Q: How does a small protein grip a surface where charged arginines sit beside nonpolar side chains and the exposed backbone of a loop? That is the problem posed by this HTH merR-type domain-containing protein from Actinomycetes.

The target sequence is: MTDDSLPRSARGVYGISVTSELSGIAPQTLRLYERRGLLRPSRTHGGVRRYSDDDLRRLKRISELVSQGVNLAGIARILDLENRNTQLESDHTQLQSEYAKLKAGRKRASRTTAGQKGRSSGHGGRREDPASRRGT

The starting minibinder is: SPITLDEFLAAVARKVRQLQGLPDEPNDEEDEKNPAVVKALDEGHNFYVALKAAGKDLNAGAEIFLERLAQ

The predicted pose of the binder on its target:
């Protein structure tokens, strides 16, 4: 069953013959990689394999590792580590973007407050965050 | 020219089918259910990659692997 909420790159669209042509990997070898857990293509209701663009990129990576002499167990480990690293990088980028938005909002609010309040109003505390301190 | 991984694995599956008295022609559904084929393809893949990593003659190694399947 295809999940329409998936990005297009993750949707299974290619049959095994087309995938074999695009990847340069014979169908028998594609099945071996699935059996070893290196790929997890989607299946139709009739059990027919469907490969995504993400699967094609993964197959390209597998071929590179094979050409470097890495055995199946090593390939599985490397692909797992690369996936984990990609996820961590994505998470980190998202957090940095959210932090930048908070900083921009804080900077705008701080600038507005400083302009209205002035230190001389007797309550012009800059800061607090005493848990932090002052502004820059 | 050196045998490719895919050519080698096709030869492995064919050899196993021959040893079992099955048709030479590949049958994807039957091969997936055939434990001897599945096992030989796994072992063949790792063997081929090890030969390549060692810089050994891929054609000669492939012949040795195929001969050992018959034993």
């Amino acid at each position: 069953m295809t999940d329409d909420s998936l990005p297009r790159s993750a949707r299974g669209v290619y049959g095994i013959s087309v995938t074999s042509e695009l990847s340069g990997i014979a169908p028998q070898t594609l099945r071996l990689y699935e059996r070893r857990g290196l790929l997890r293509p989607s299946r139709t209701h009739g059990g027919v394999r469907r490969y995504s663009d993400d699967d094609l990129r993964r197959l390209k990576r597998i071929s590179e590792l094979v050409s470097q002499g890495v055995n199946l167990a090593g390939i599985a480990r490397i692909l797992d580590l690369e996936n984990r690293n990609t996820q961590l990088e994505s998470d980190h980028t998202q957090l940095q973007s959210e932090y930048a938005k908070l900083k921009a909002g804080r900077k705008r609010a701080s600038r507005t407050t400083a302009g209205q309040k002035g230190r001389s109003s007797g309550h012009g505390g800059r800061r607090e965050d005493p848990a932090s301190r002052r502004g820059t | 020219s050196p045998i490719t991984l895919d050519e080698f694995l096709a030869a492995v599956a064919r050899k196993v089918r021959q040893l079992q008295g099955l048709p030479d022609e590949p049958n994807d559904e039957e091969d997936e259910k055939n434990p001897a084929v599945v096992k030989a393809l796994d072992e063949g893949h790792n063997f081929y990659v090890a030969l390549k990593a060692a810089g050994k003659d891929l054609n000669a190694g492939a012949e040795i692997f195929l001969e050992r399947l018959a034993q």

A: The starting design meets the target's Arg31, Arg49 and Arg36 with its own Asp28, Glu32 and Asp42, respectively. Its first helix lies by target Ala26, Gln28 and Thr29, while its third runs across Leu32 and Tyr33 toward the loop around Gly69. All structures and effects described here are computed, with no confirmation by experiment. Each variant is compared with the baseline, meaning the best design up to that point.

Q: What does L5Q do in the binder's first helix?

A: Predicted affinity decreases sharply. Leu5 only grazes target Tyr33 and Val66, yet with glutamine the binder cannot be placed reliably on the target. Such light contact does not explain the loss, but the leucine may support the binder's own nonpolar packing, which an amide would disturb.

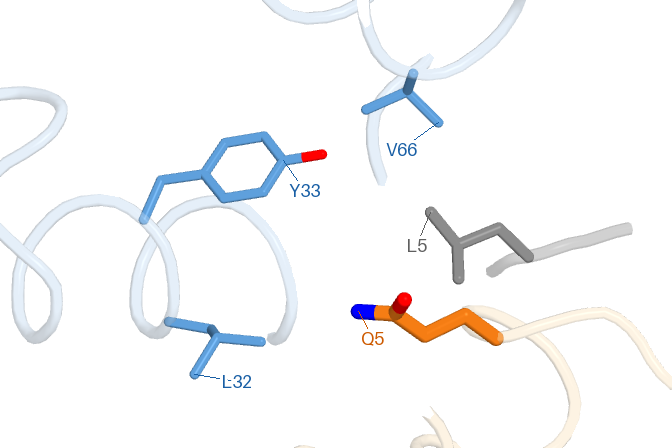
L5Q, with the old side chain in gray, the new one in orange, and target Leu32, Tyr33 and Val66 in blue. Throughout, dashed lines are the polar contacts of just the one model drawn; the text goes by what most predictions agree on, which may be fewer bonds.

Q: And D42E, in the third helix?

A: This substitution is predicted to strengthen binding, and it enters the baseline. Glu42 keeps the aspartate's salt bridge to target Arg36 and also reaches Leu72. Its extra methylene plausibly lets it span charged and nonpolar surface. Elsewhere, binder Leu41 gains contact with target Leu32, while binder Val49 loses contact with Asn71.

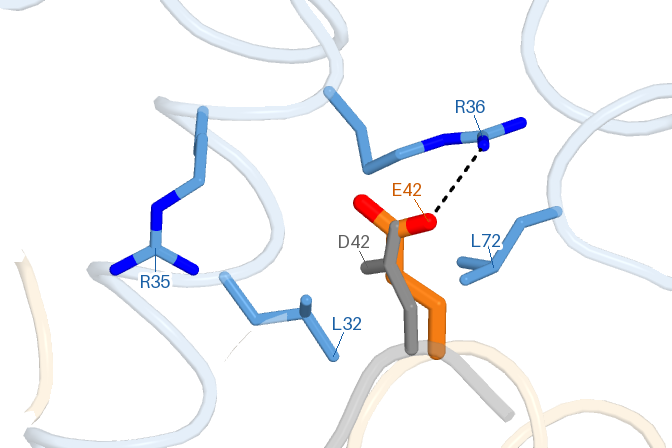
D42E beside target Leu32, Arg35, Arg36 and Leu72.

Q: How does V49T fare, farther along that helix?

A: It is computed to be unfavorable, so valine stays. Val49 rests against target Gly69, whereas Thr49 touches Val66 and Val70 as well. Threonine has a similar shape with a hydroxyl in place of a methyl, and burying that group may carry a cost in this setting, though the contacts alone do not account for the result.

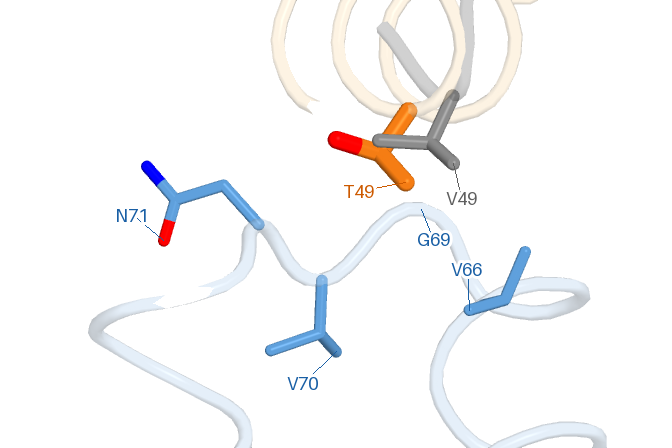
V49T near target Val66, Gly69, Val70 and Asn71.

Q: What about E32D, in the second helix?

A: Predicted affinity increases, and Asp32 is carried forward. In the baseline, binder Glu32 lies against target Arg31 and forms salt bridges with it and Arg49. Aspartate pairs with Arg31 and Arg35 instead. Since the charge is unchanged, the likely benefit is where the shorter side chain places its carboxylate among the arginines.

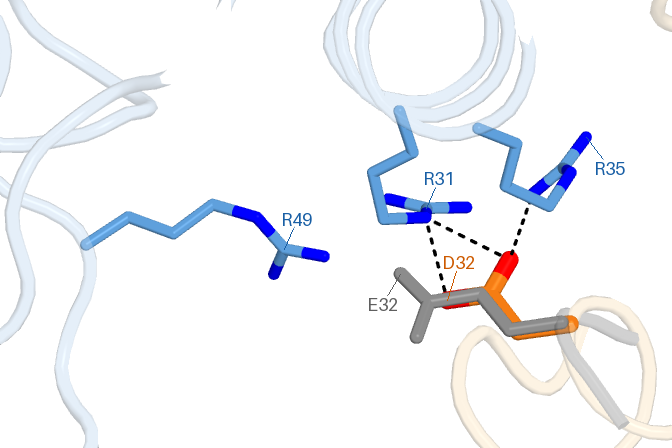
E32D with target Arg31, Arg35 and Arg49.

Q: What does V49T do on this baseline?

A: Here predicted affinity is essentially unchanged, and valine is retained. Either side chain contacts target Val66 and Gly69, as their similar shapes would suggest. Any penalty for the hydroxyl therefore seems to depend on the surrounding design, though neither background favors threonine.

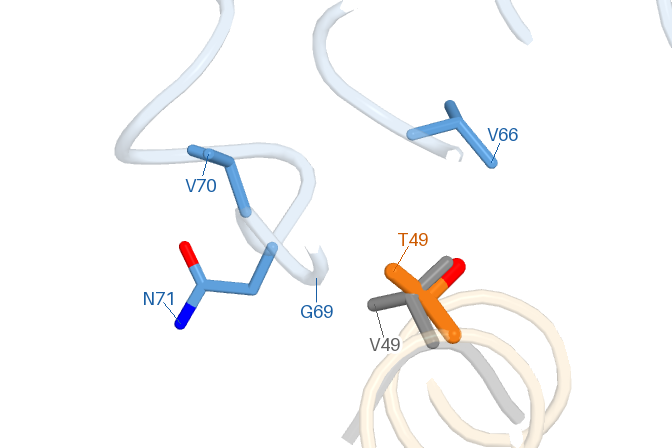
V49T shown against target Val66, Gly69, Val70 and Asn71.

Q: What happens with E42Y, in the third helix?

A: The substitution is computed to be about neutral, so Glu42 remains. Tyrosine gives up the salt bridge to target Arg36 but still lies against that residue and Leu72. An aromatic ring can associate with both arginine and leucine, which suggests that reach and packing can make up for the missing charge.

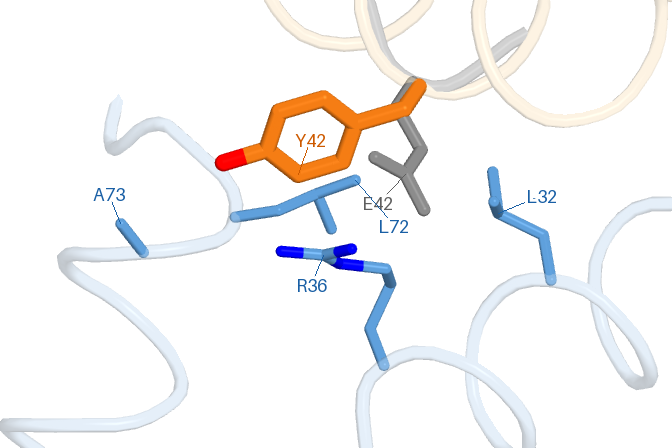
E42Y among target Leu32, Arg36, Leu72 and Ala73.

Q: And L41S, one position earlier?

A: It is expected to reduce affinity greatly. Leu41 sits against target Gln28, while the small, polar serine loses that contact and only brushes Leu32. A new salt bridge from binder Asp32 to target Arg49 does not compensate. Leucine's nonpolar bulk probably fills space that serine leaves open.

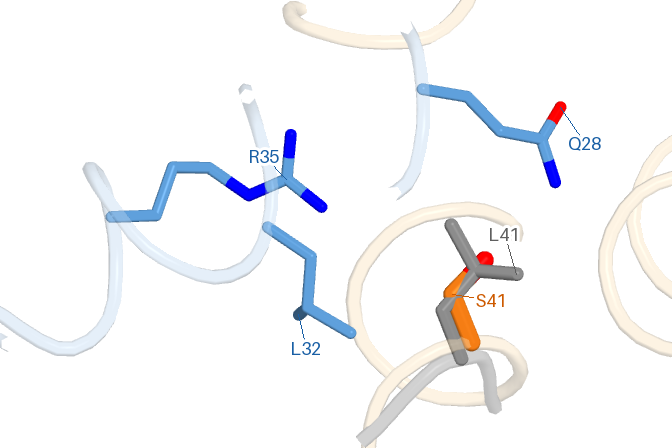
L41S with target Gln28, Leu32 and Arg35.

Q: What comes of K52I, later in the third helix?

A: This variant is predicted to boost binding and becomes the baseline. Lys52 has no persistent partner on the target, but Ile52 settles against Ser67 and Gly69. Binder Val49 also gains contact with target Val70, and binder Ala53 with Gly69. A compact nonpolar side chain seems to seat this stretch against the uncharged loop better than a flexible, charged one.

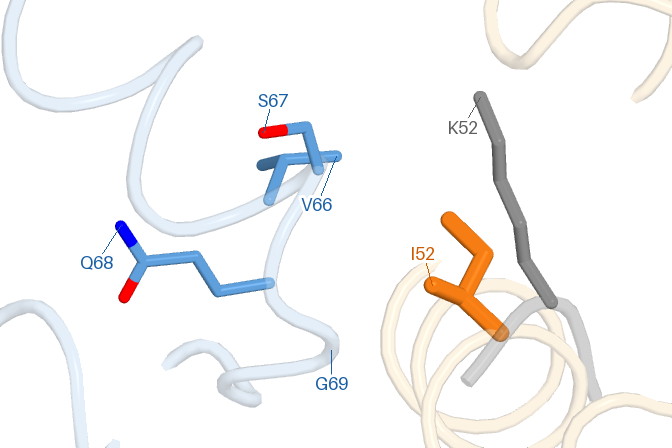
K52I alongside target Val66, Ser67, Gln68 and Gly69.

Q: How does V49F compare with that baseline?

A: It is predicted to weaken binding severely. Val49 now nestles among target Val66, Gly69, Val70 and Asn71, but phenylalanine keeps only Val66. Although binder His45 also picks up Val66, the first helix loses its hydrogen bonds from Asp6 to target Ala26 and Thr29, and from the Leu9 backbone to target Gln28. The ring may be too large for the site, shifting the whole binder.

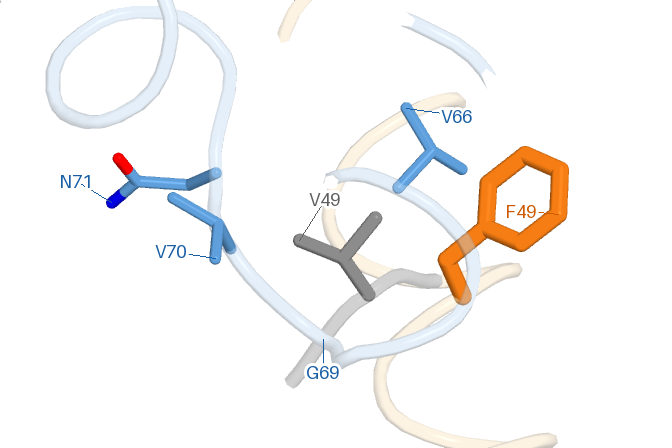
V49F next to target Val66, Gly69, Val70 and Asn71.

Q: What is the effect of A53S, in the same helix?

A: Expected affinity stays about level, and alanine is kept. Ala53 rests on target Gly69, which serine only skims. The position appears to tolerate another small side chain, and the hydroxyl finds no evident partner on the target.

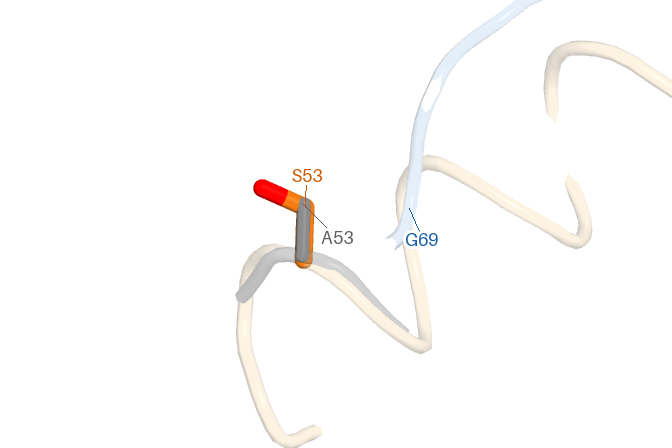
A53S opposite target Gly69.

Q: And A53I?

A: That substitution is predicted to diminish binding. In place of alanine's close fit against target Gly69, isoleucine makes only glancing contact with Gln68 and Gly69, and binder Asn46 loses its packing against target Leu72. Taken with the serine variant, this suggests that a small residue lets the helix approach the loop while a bulky one holds it away.

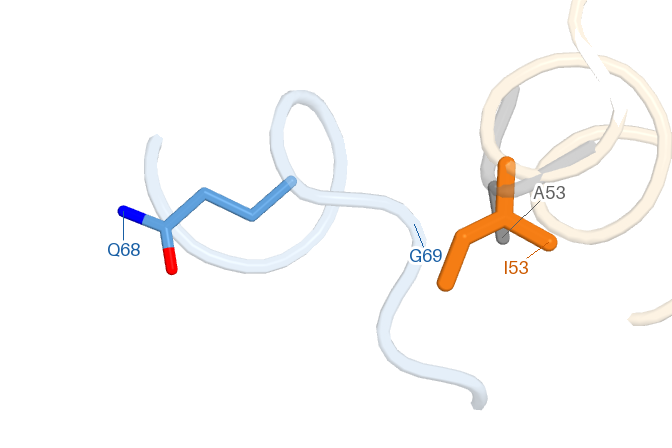
A53I by target Gln68 and Gly69.

Q: What about N46D, midway along the third helix?

A: Predicted binding is much the same, so Asn46 stays. Both residues touch target Asn71 and hydrogen bond to the backbone of Leu72, although aspartate no longer packs against that leucine. Either can offer an oxygen to a backbone NH, which may be what matters most here.

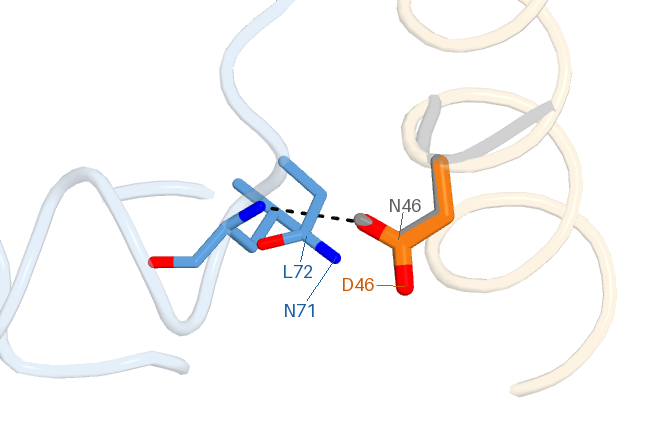
N46D with target Asn71 and Leu72.

Q: Back in the first helix, how does L5H fare?

A: It is computed to be strongly unfavorable. Where leucine lightly touches target Tyr33 and Val66, histidine presses against Val66. That closer contact does not explain the drop. A flat, polar ring may simply be a poor replacement for leucine in the local packing.

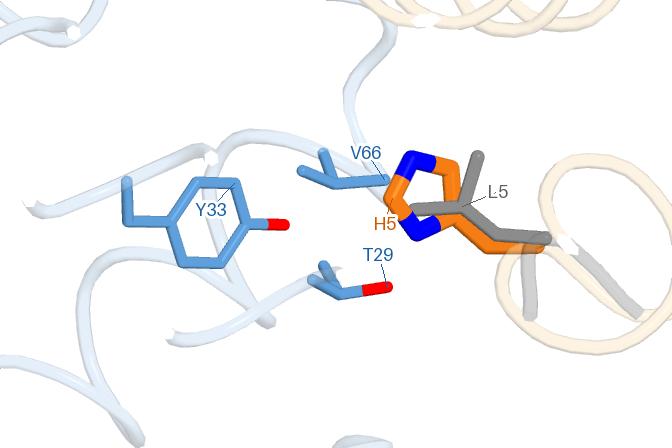
L5H near target Thr29, Tyr33 and Val66.

Q: And L5F at the same position?

A: Predicted affinity again decreases steeply. Phe5 also trades leucine's light contacts for a firmer one with target Val66. Binder Leu9 gains contact with target Thr29, but binder Asp6 loses its hydrogen bond to that threonine, and binder Ala53 parts from Gly69. Since phenylalanine is nonpolar, polarity alone cannot explain the losses at this position, and leucine's size and shape are the likelier requirement.

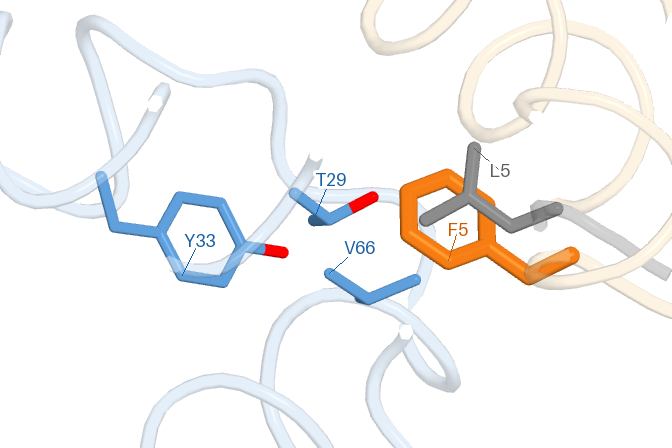
L5F beside target Thr29, Tyr33 and Val66.

Q: What does A13G do, farther along the first helix?

A: It has little effect on predicted affinity, and the baseline keeps alanine. Ala13 just reaches target Gln28, while glycine makes no lasting contact. The methyl group apparently adds little at this edge of the interface.

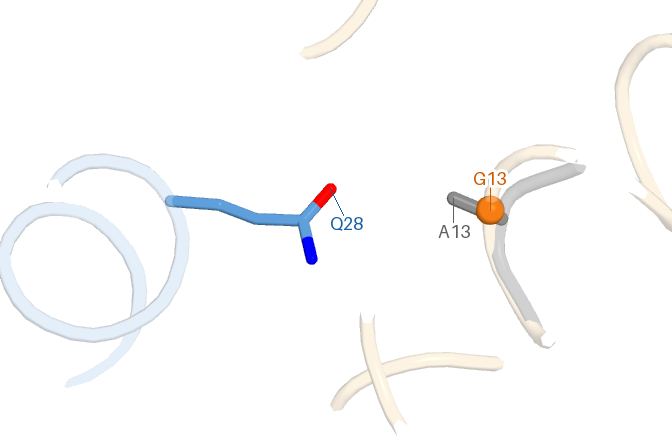
A13G with target Gln28.

Q: What about E42V, in the third helix?

A: It is expected to reduce affinity substantially. In this baseline Glu42 lies against target Leu32 and Arg36, forming a salt bridge with the latter, while valine only touches Arg36. The binder also loses the salt bridge from Asp32 to target Arg35, and the packing of His45 and Asn46 against target Leu32 and Leu72, respectively. Tyrosine is tolerated without a charge, so valine's short, branched shape is the more plausible cause.

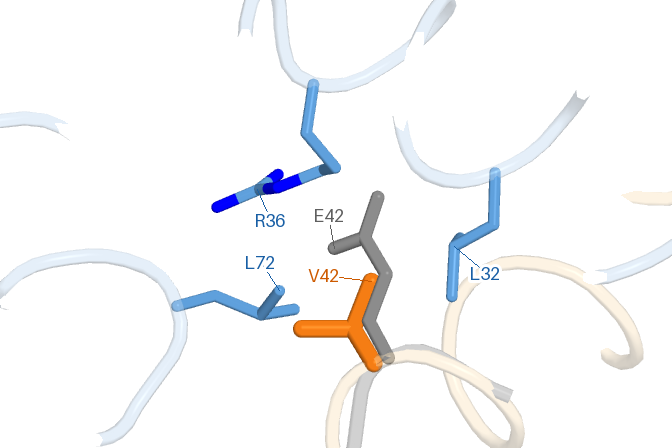
E42V among target Leu32, Arg36 and Leu72.

Q: Which design comes out best overall?

A: The one combining D42E, E32D and K52I. Its predicted binding is far stronger than that of the starting design, and its interface is modelled with confidence.

Its sequence is: SPITLDEFLAAVARKVRQLQGLPDEPNDEEDDKNPAVVKALEEGHNFYVALIAAGKDLNAGAEIFLERLAQ

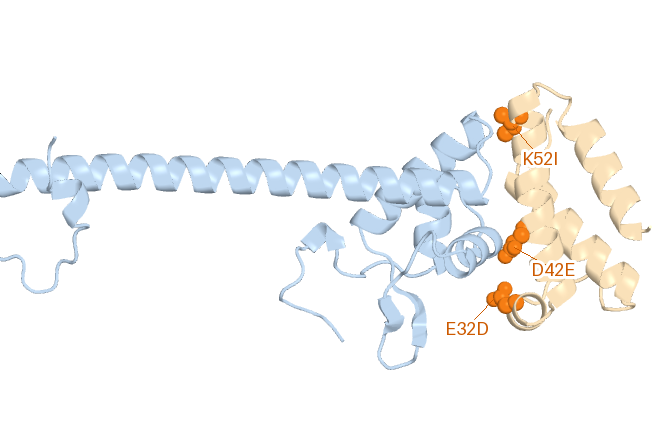
The whole final complex, with the target in pale blue, the binder in pale orange, and the side chains changed by E32D, D42E and K52I as orange spheres.

Q: What does this target want from a binder, then?

A: The predictions favor acidic side chains of suitable length facing the arginines: binder Asp28 at target Arg31, and Asp32 between Arg31 and Arg35. Binder position 42 seems to need enough reach to cover target Arg36 and a neighboring leucine, which glutamate or tyrosine supplies better than aspartate or valine.

Along the target's Gly69 loop, they favor closely fitted nonpolar residues: the binder's Val49, Ile52 and a small residue such as Ala53. Leucine is preferred at binder positions 5 and 41, even though Leu5 hardly meets the target.

The modelled interface also holds hydrogen bonds from binder Asp6 to target Ala26 and Thr29, from the Leu9 backbone to Gln28, and from His45 to Tyr33, though no variant tests those positions directly. Asparagine or aspartate at binder position 46 can engage the backbone of target Leu72.

The predictions argue against extra bulk at binder positions 49 and 53, a small polar residue at 41, a short branched one at 42, and an amide or ring in place of Leu5.